# Tuning an antibody Fv against a mycobacterial STAS domain

The site on this STAS domain-containing protein from Mycobacteriaceae poses a problem of mixed chemistry. Valines and leucines on its helices lie among serines, arginines and exposed backbone, so a binder must cover a greasy surface without stranding the polar groups around it. All structures and binding effects described here were computed, not measured.

Target sequence: MSQNRPDEGDGDDVETSDPPEGWYVEHYSVGHLVVVAVNGEVDALTAPRLTTAIREARAAAPEAGLIVDLPRVEFLASAGVTALLATRNQVPPSTPFGVVAGGSARRSMSVLGLDSVIALYRTVDEALTDTADG

Starting Fv: VH: EVQLVESGGGLVQPGGSLRLSCAASGFPLEEYFIHWVRQAPGKGLEWVARILHLFGLIRYADSVKGRFTISADTSKNTAYLQMNSLRAEDTAVYYCSRSRWEKFYGMAVWGQGTLVTVSS VL: DIQMTQSPSSLSASVGDRVTITCRASQDIDSEVAWYQQKPGKAPKLLIYSASTLQSGVPSRFSGSRSGTDFTLTISSLQPEDFATYYCQQEYGPTFTFGQGTKVEIK

Modelled complex:
Amino acid sequence: MSQNRPDEGDGDDVETSDPPEGWYVEHYSVGHLVVVAVNGEVDALTAPRLTTAIREARAAAPEAGLIVDLPRVEFLASAGVTALLATRNQVPPSTPFGVVAGGSARRSMSVLGLDSVIALYRTVDEALTDTADG
Amino acid sequence: EVQLVESGGGLVQPGGSLRLSCAASGFPLEEYFIHWVRQAPGKGLEWVARILHLFGLIRYADSVKGRFTISADTSKNTAYLQMNSLRAEDTAVYYCSRSRWEKFYGMAVWGQGTLVTVSS
Amino acid sequence: DIQMTQSPSSLSASVGDRVTITCRASQDIDSEVAWYQQKPGKAPKLLIYSASTLQSGVPSRFSGSRSGTDFTLTISSLQPEDFATYYCQQEYGPTFTFGQGTKVEIK
């Protein structure tokens, strides 16, 4: 739920930064892209780990386009929007940057108008095709 | 209590400028879409602009782009509409309204409106 | 911009009548439509959002429906306080355009 529901869903990877059980983020390469994939929601508790994973992914593949894959995000919380906008500002305009999302997360990004600055895709394959052309 | 109050309307000549205020109470203004919606005398509602200040996300109707600027001041919990190069067709009652961006779309909270008259 | 074409522009009705107002979107906007009531000299009042969800405090004689890009507001039994102008609005974004309005008058 919106801000302040502390259970879905709670630091410093010590005691206060542990994500919900089963939550994880990973990155991998697909063609000319590096994909940062999140299993779970992106909220105030988990957004810092997404940000760290993006930094690591970009360092590991500095010439690659960046895709953030959010397959299990149903509701894009403000912390998630903040992380994506911060990433937009850090990724050079010449480097492809996009988000794979469906459902209400994709809808929220569209209502906000984020698709004018961050490419939106339904699948990683769609992103591969689109960024290969240019 | 959640409330929006507009102010700053008045009579202005074509080509002039005016700044409207939308003071919010009972909620943090920056966390919601704040819209300006206008209504010319005897006419329908026209959406003008909106801001989601938390993320710096702004949109304008084509009819006002380049002439109007929406902004917010979180220390005063107030949104503004700066109107420049005013024309007779900008004559209207200007409302501010609030909607959520996450869920429960719809403008559920409105101010009382402020009248702007552009006439020589 | 998504355009909302509302009809009729006005209608005359008697207390107790069933009133239907329609709005067509220029593209698919899912169910992202709200309906508003406005009385003279007053700010608009939200009646329905998400095409069919009734806003808290709104009488159950108001309902909304969707068929593709066609949206309908229905007042099942018109009351004296329902004589007003009604607007649809798309909330698909990123702009939030209104229909032209429908004035409901006493016959």

Numbering is sequential along each chain. Binder residues carry HC or LC, for heavy or light chain, and unprefixed residues belong to the target. Each variant was built on the incumbent, the best design up to that point.

## 1. HC F104L and LC P94A

HC F104, in CDR-H3, had no persistent contact with the target, while LC P94, in CDR-L3, grazed S110, V111 and G113. Due to HC F104L and LC P94A together, the predicted interaction was reinforced, and this variant became the incumbent.

HC L104 packed against R107 and V111, and LC A94 remained as peripheral as the proline. The leucine may have fitted better beside the arginine's aliphatic stem, but a change in CDR-L3 flexibility could also have contributed.

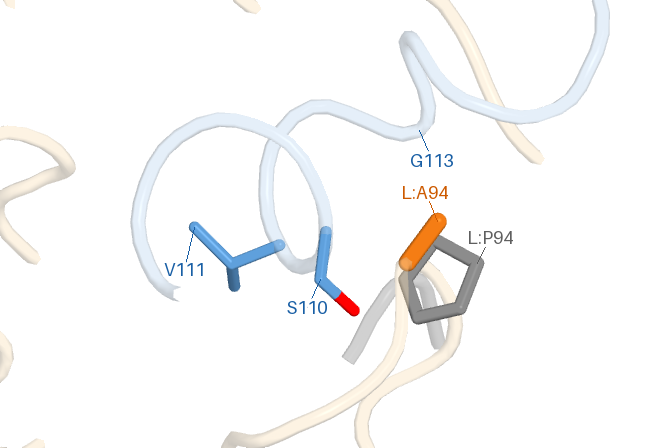
LC P94A beside S110, V111 and G113, with the old side chain in gray, the new one in orange and target residues in blue. In every panel, a dashed line is a polar contact in that particular model; the description keeps to bonds found in a majority of the models.

## 2. HC L57K and LC G93L

HC L57, in CDR-H2, rested on L112 and L114, and LC G93 lay at the fringe of S110 and V111. The thing to know about HC L57K with LC G93L is that it greatly weakened the predicted interaction. The incumbent stayed.

HC K57 packed on L112 and hydrogen-bonded to its backbone but gave up L114, while LC L93 only brushed R107 and V111. HC F55 gained contact with L112, but HC F33 lost it, and HC R50 lost its hydrogen bonds to the V111 and L112 backbone. Either a charge among the leucines or bulk in place of glycine could have upset the fit.

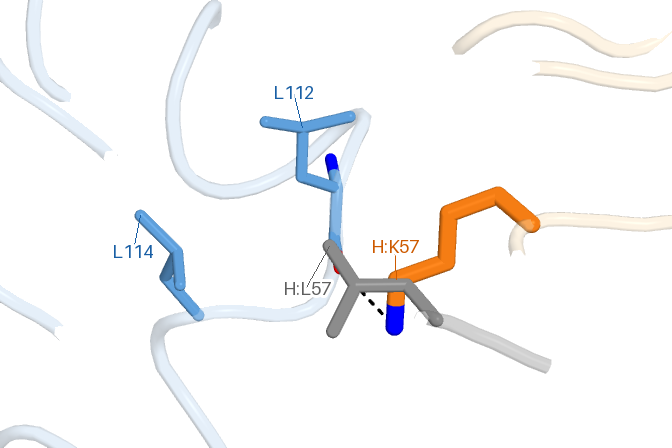
HC L57K with target L112 and L114.

## 3. HC L54E and LC E32A

HC L54, in CDR-H2, scarcely reached S78, whereas LC E32, in CDR-L1, packed against R107 and formed a salt bridge with it. The outcome of HC L54E with LC E32A was a more stable modelled complex, and both substitutions were carried forward.

HC E54 hydrogen-bonded to S78, plausibly a better partner for a hydroxyl than leucine had been. LC A32 kept only a glancing contact with R107, LC Y92 gained packing on S110, and HC L104 came off V111. The salt bridge was dispensable in this pairing, though the gain could not be assigned to either substitution.

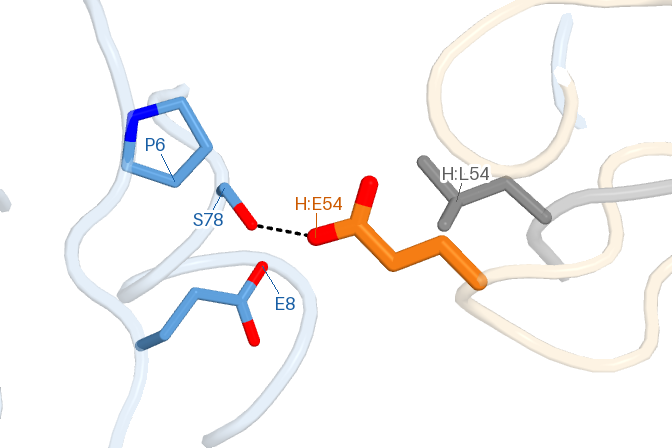
HC L54E with target P6, E8 and S78.

## 4. LC E91D

LC E91, in CDR-L3, made only marginal contact with V111. Due to LC E91D, the predicted interaction was undermined, and the incumbent was retained.

The shorter acid formed a salt bridge with R107, and the HC W101 backbone gained a hydrogen bond to S108. However, LC Y92 no longer packed on R107 or S110. The new ion pair may have drawn the arginine away from the ring, at a cost it could not repay.

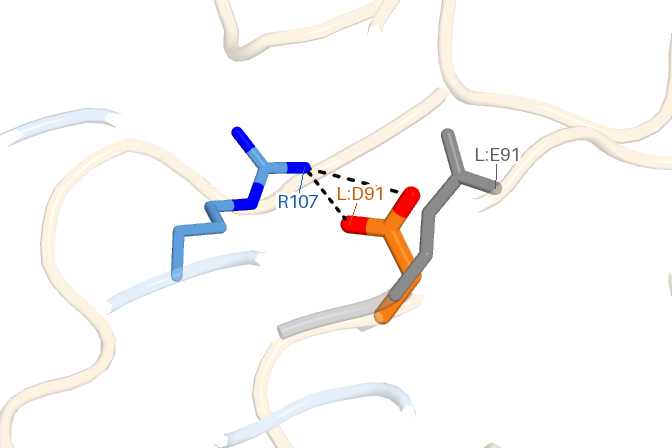
LC E91D with target R107.

## 5. HC R50V

HC R50, in CDR-H2, hydrogen-bonded to the backbone of V111 and L112. HC R50V severely weakened the predicted interaction and was discarded.

The variant could not be placed reliably on the target, leaving no new contacts to read. Backbone carbonyls near the end of a helix often need outside donors, and valine has neither arginine's reach nor its donor groups.

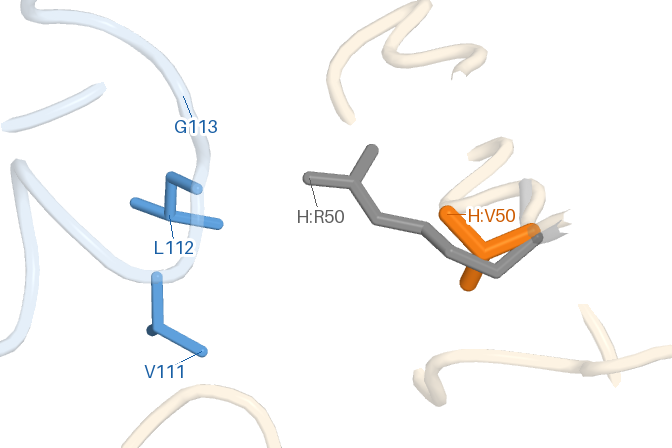
HC R50V with target V111, L112 and G113, the variant superimposed on the earlier design's pose.

## 6. HC E54L and HC L104F

These substitutions restored the starting residues where HC E54 hydrogen-bonded to S78 and HC L104 packed on R107. The outcome was a destabilized complex in the prediction, so the incumbent stood.

HC L54 hardly touched S78, while HC F104 packed on R107 and V111. HC F55 gained L112, and the HC E102 backbone bonded to S108. Against that, LC Y92 lost its R107 packing and its backbone bond to V111, and LC F96 came off V111. The phenyl ring may have crowded CDR-L3, although the missing S78 bond could equally have mattered.

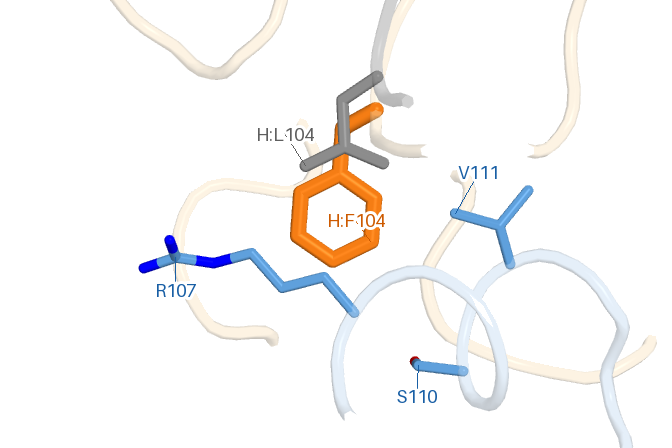
HC L104F with target R107, S110 and V111, the old binder superimposed on the new pose.

## 7. HC L57G

This variant removed the HC L57 side chain that covered L112 and L114. Due to HC L57G, the predicted interaction was badly undermined, and the leucine stayed.

Glycine held no lasting contact. HC R50 also lost its bond to the L112 backbone, and HC R59 its bonds to the G113 backbone and S116. The leucine probably both buried hydrophobic surface and steadied the neighbouring arginines, consistent with the disturbance of HC R50 in the lysine-containing variant.

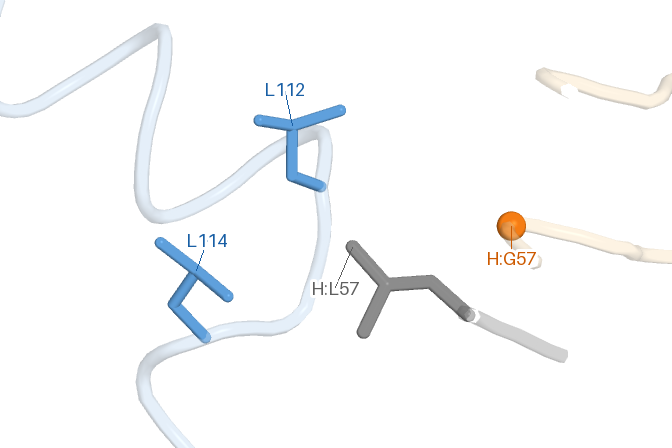
HC L57G with target L112 and L114.

## 8. LC F96L

LC F96, in CDR-L3, packed against V111. The thing to know about LC F96L is that it sharply weakened predicted binding. It was not kept.

The leucine did not stay in contact with the target. LC Y92 lost its packing and backbone hydrogen bond to S110, and HC K103 left F75. Hydrophobicity alone was apparently insufficient: the ring probably supplied the reach to V111 and supported the adjacent loops.

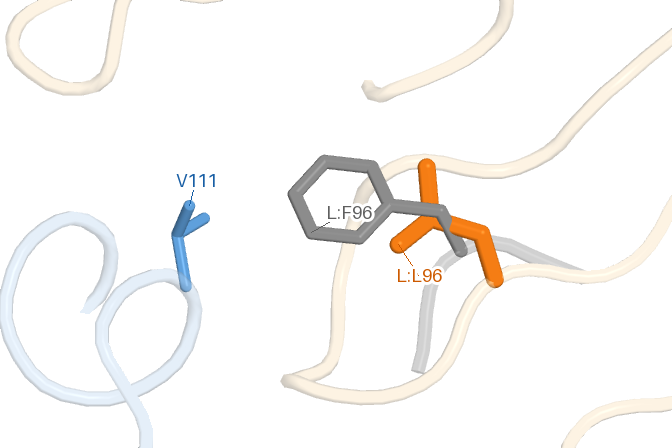
LC F96L with target V111.

## 9. HC R50Y and LC Y92L

HC R50 bonded to the V111 and L112 backbone. LC Y92 packed on R107 and S110, and its own backbone bonded to S110 and the V111 backbone. The outcome of HC R50Y with LC Y92L was a far less stable modelled complex, leaving the incumbent in place.

No trustworthy binding geometry emerged. The resemblance to HC R50V cast suspicion on the loss of arginine, but this pair alone could not establish that.

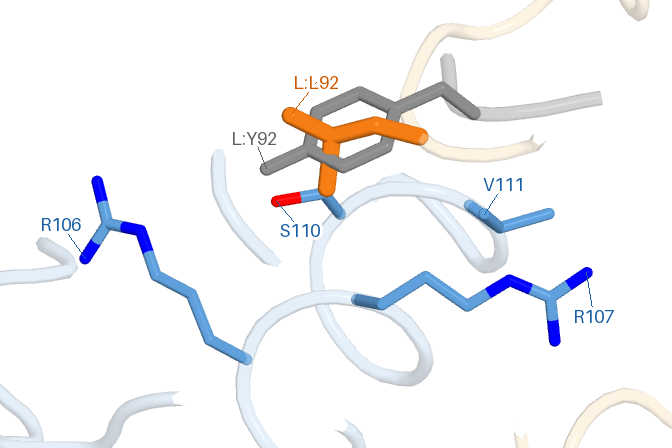
LC Y92L with target R106, R107, S110 and V111.

## 10. LC Y92L

Here only LC Y92, which lay against R107 and S110, was replaced. Due to LC Y92L, the predicted interaction was undermined, though less than with the preceding pair. The tyrosine was retained.

LC L92 still packed on both residues and kept the backbone bond to V111, but lost the bond to S110. The HC E102 backbone gained one to S108. A flat ring probably suited the arginine better than a branched chain did. Since this variant still had a defined pose, HC R50Y was the likelier source of the preceding collapse.

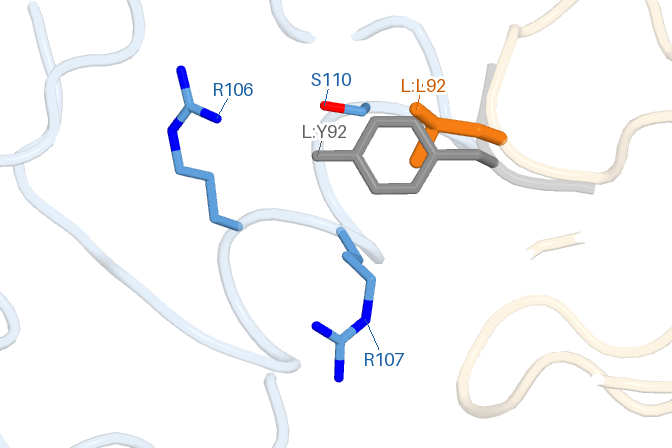
LC Y92L with target R106, R107 and S110.

## 11. HC E54N and LC G93I

HC E54 hydrogen-bonded to S78, and LC G93 skirted S110 and V111. Together, HC E54N and LC G93I greatly weakened the predicted interaction, and neither was carried forward.

HC N54 had no stable target contact, perhaps being too short. LC I93 remained peripheral, but the adjacent LC Y92 lost its packing and backbone bond to S110. A β-branched residue may have distorted a turn that glycine tolerated, though the two effects were not separated.

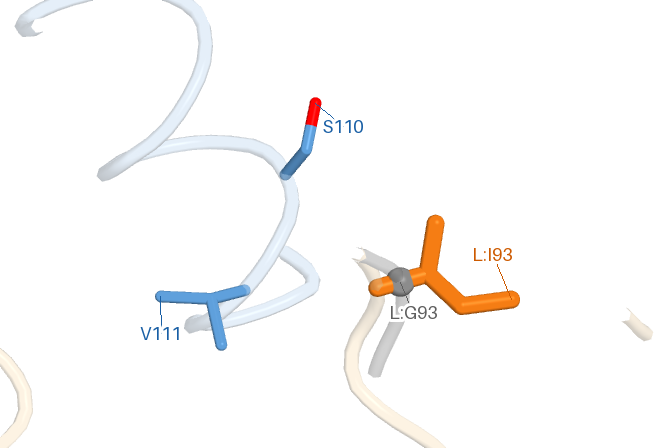
LC G93I with target S110 and V111.

## 12. HC L104R

HC L104 packed against R107 from CDR-H3. The outcome of HC L104R was a strongly destabilized complex in the model, and the incumbent held.

HC R104 still packed on R107, but LC Y92 lost its backbone bond to S110. That modest change hardly explained so large a drop. Repulsion between the arginines, or the cost of burying a charge, was a plausible cause.

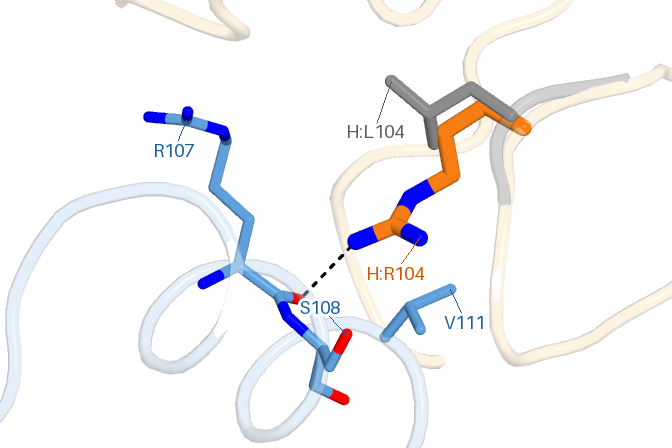
HC L104R with target R107, S108 and V111.

## 13. HC F55M and HC R59Y

In CDR-H2, HC F55 covered S78, V81 and L85, while HC R59 bonded to the G113 backbone and S116. Due to HC F55M and HC R59Y, the predicted interaction was undermined, and the pair was dropped.

HC M55 kept S78 and V81 but not L85. HC Y59 preserved the arginine's hydrogen bonds and added packing on G113. Elsewhere, HC E54 lost S78 and HC K103 lost F75. Flexible methionine may have held this edge less well than a ring, but the tyrosine could not be cleared.

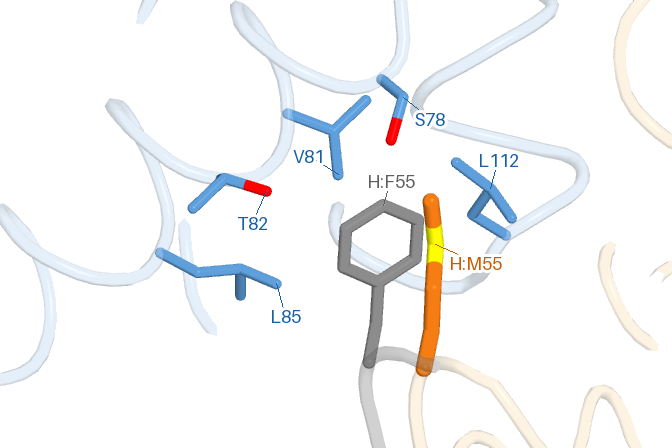
HC F55M with target S78, V81, T82, L85 and L112.

## 14. HC F33Y and HC R59E

HC F33, in CDR-H1, packed on V111 and L112, and HC R59 bonded to G113 and S116. The thing to know about HC F33Y with HC R59E is that it drastically weakened predicted binding. The incumbent remained.

The complex could not be modelled with confidence. The added hydroxyl may have been stranded against hydrophobic side chains, and glutamate could not have donated a hydrogen bond to a backbone carbonyl. Either might have sufficed.

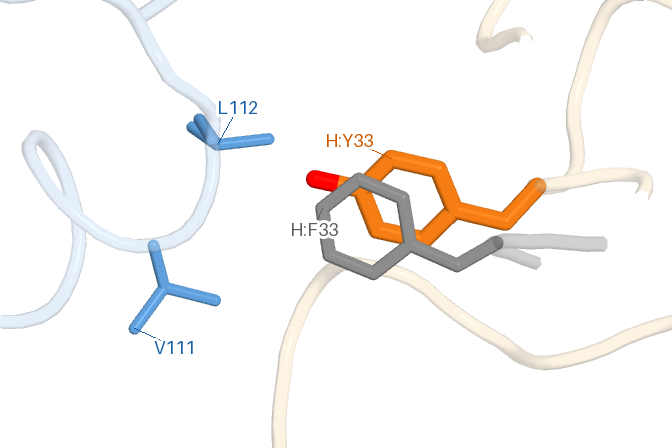
HC F33Y with target V111 and L112.

## 15. LC Y92D

This variant put an acid in place of LC Y92, which packed on R107 and S110 and made backbone bonds to S110 and V111. The outcome of LC Y92D was a much less stable predicted complex, and it was set aside.

LC D92 only grazed R107, S110 and V111, and formed no salt bridge. The order of tyrosine, then leucine, then aspartate suggested that this position needed packing surface more than a complementary charge.

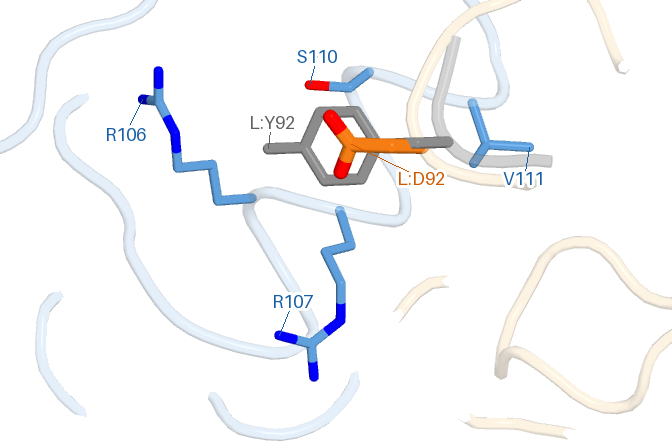
LC Y92D with target R106, R107, S110 and V111.

## 16. HC L104P

HC L104, whose contact was with R107, was replaced by proline. Due to HC L104P, the predicted interaction was reinforced, and the variant became the incumbent.

HC P104 kept the packing on R107, and the LC E91 backbone gained a hydrogen bond to that arginine. Proline may have stiffened CDR-H3 while leaving R107 room to settle. A preference for a compact, uncharged residue would also fit the results with phenylalanine and arginine.

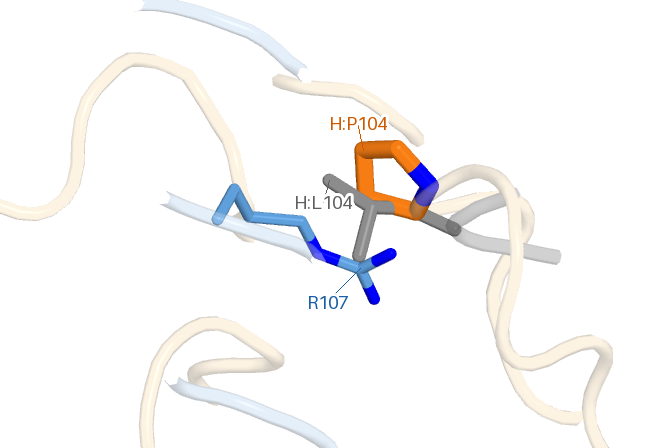
HC L104P with target R107.

## The final design

The best design overall carried HC L54E, HC F104P, LC E32A and LC P94A. It was predicted to bind far better than the starting Fv, with a confidently modelled interface.

Final Fv: VH: EVQLVESGGGLVQPGGSLRLSCAASGFPLEEYFIHWVRQAPGKGLEWVARILHEFGLIRYADSVKGRFTISADTSKNTAYLQMNSLRAEDTAVYYCSRSRWEKPYGMAVWGQGTLVTVSS VL: DIQMTQSPSSLSASVGDRVTITCRASQDIDSAVAWYQQKPGKAPKLLIYSASTLQSGVPSRFSGSRSGTDFTLTISSLQPEDFATYYCQQEYGATFTFGQGTKVEIK

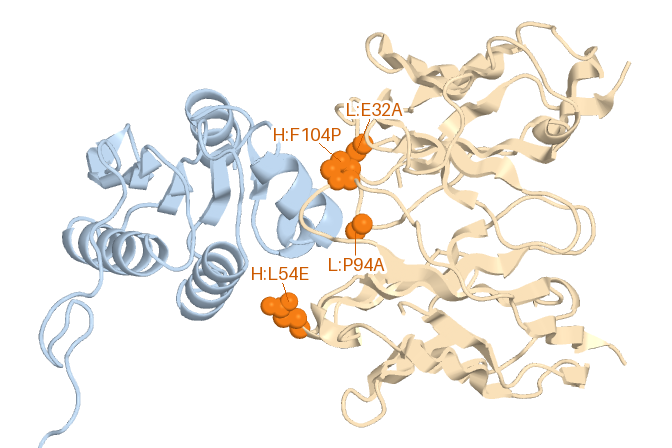
The whole final complex, with the target in pale blue, the binder in pale orange and side chains that differ from the start as orange spheres.

## What this target wants from a binder

The predictions favored hydrophobic cover centred on V111 and L112, with an aromatic ring at LC F96 and an aliphatic side chain at HC L57, which also reached L114. HC F33, HC F55 and HC W101 completed that cover and extended it to V81, though none was tested alone. Beside it, the exposed backbone favored long hydrogen-bond donors, above all HC R50, with HC R59 serving G113 and S116.

Around R107, the predictions favored the ring of LC Y92 and a compact, neutral HC P104. HC E54 suited S78, although its contribution was never isolated. In the final model, HC K103 on F75 and a salt bridge from LC D28 to R122 lined the rim.

The predictions disfavored replacing HC R50, shrinking HC L57, LC Y92 or LC F96, placing a positive charge at HC 104, and trading packing on R107 for a salt bridge. Bulk at LC G93 was also suspect, but appeared only alongside other substitutions.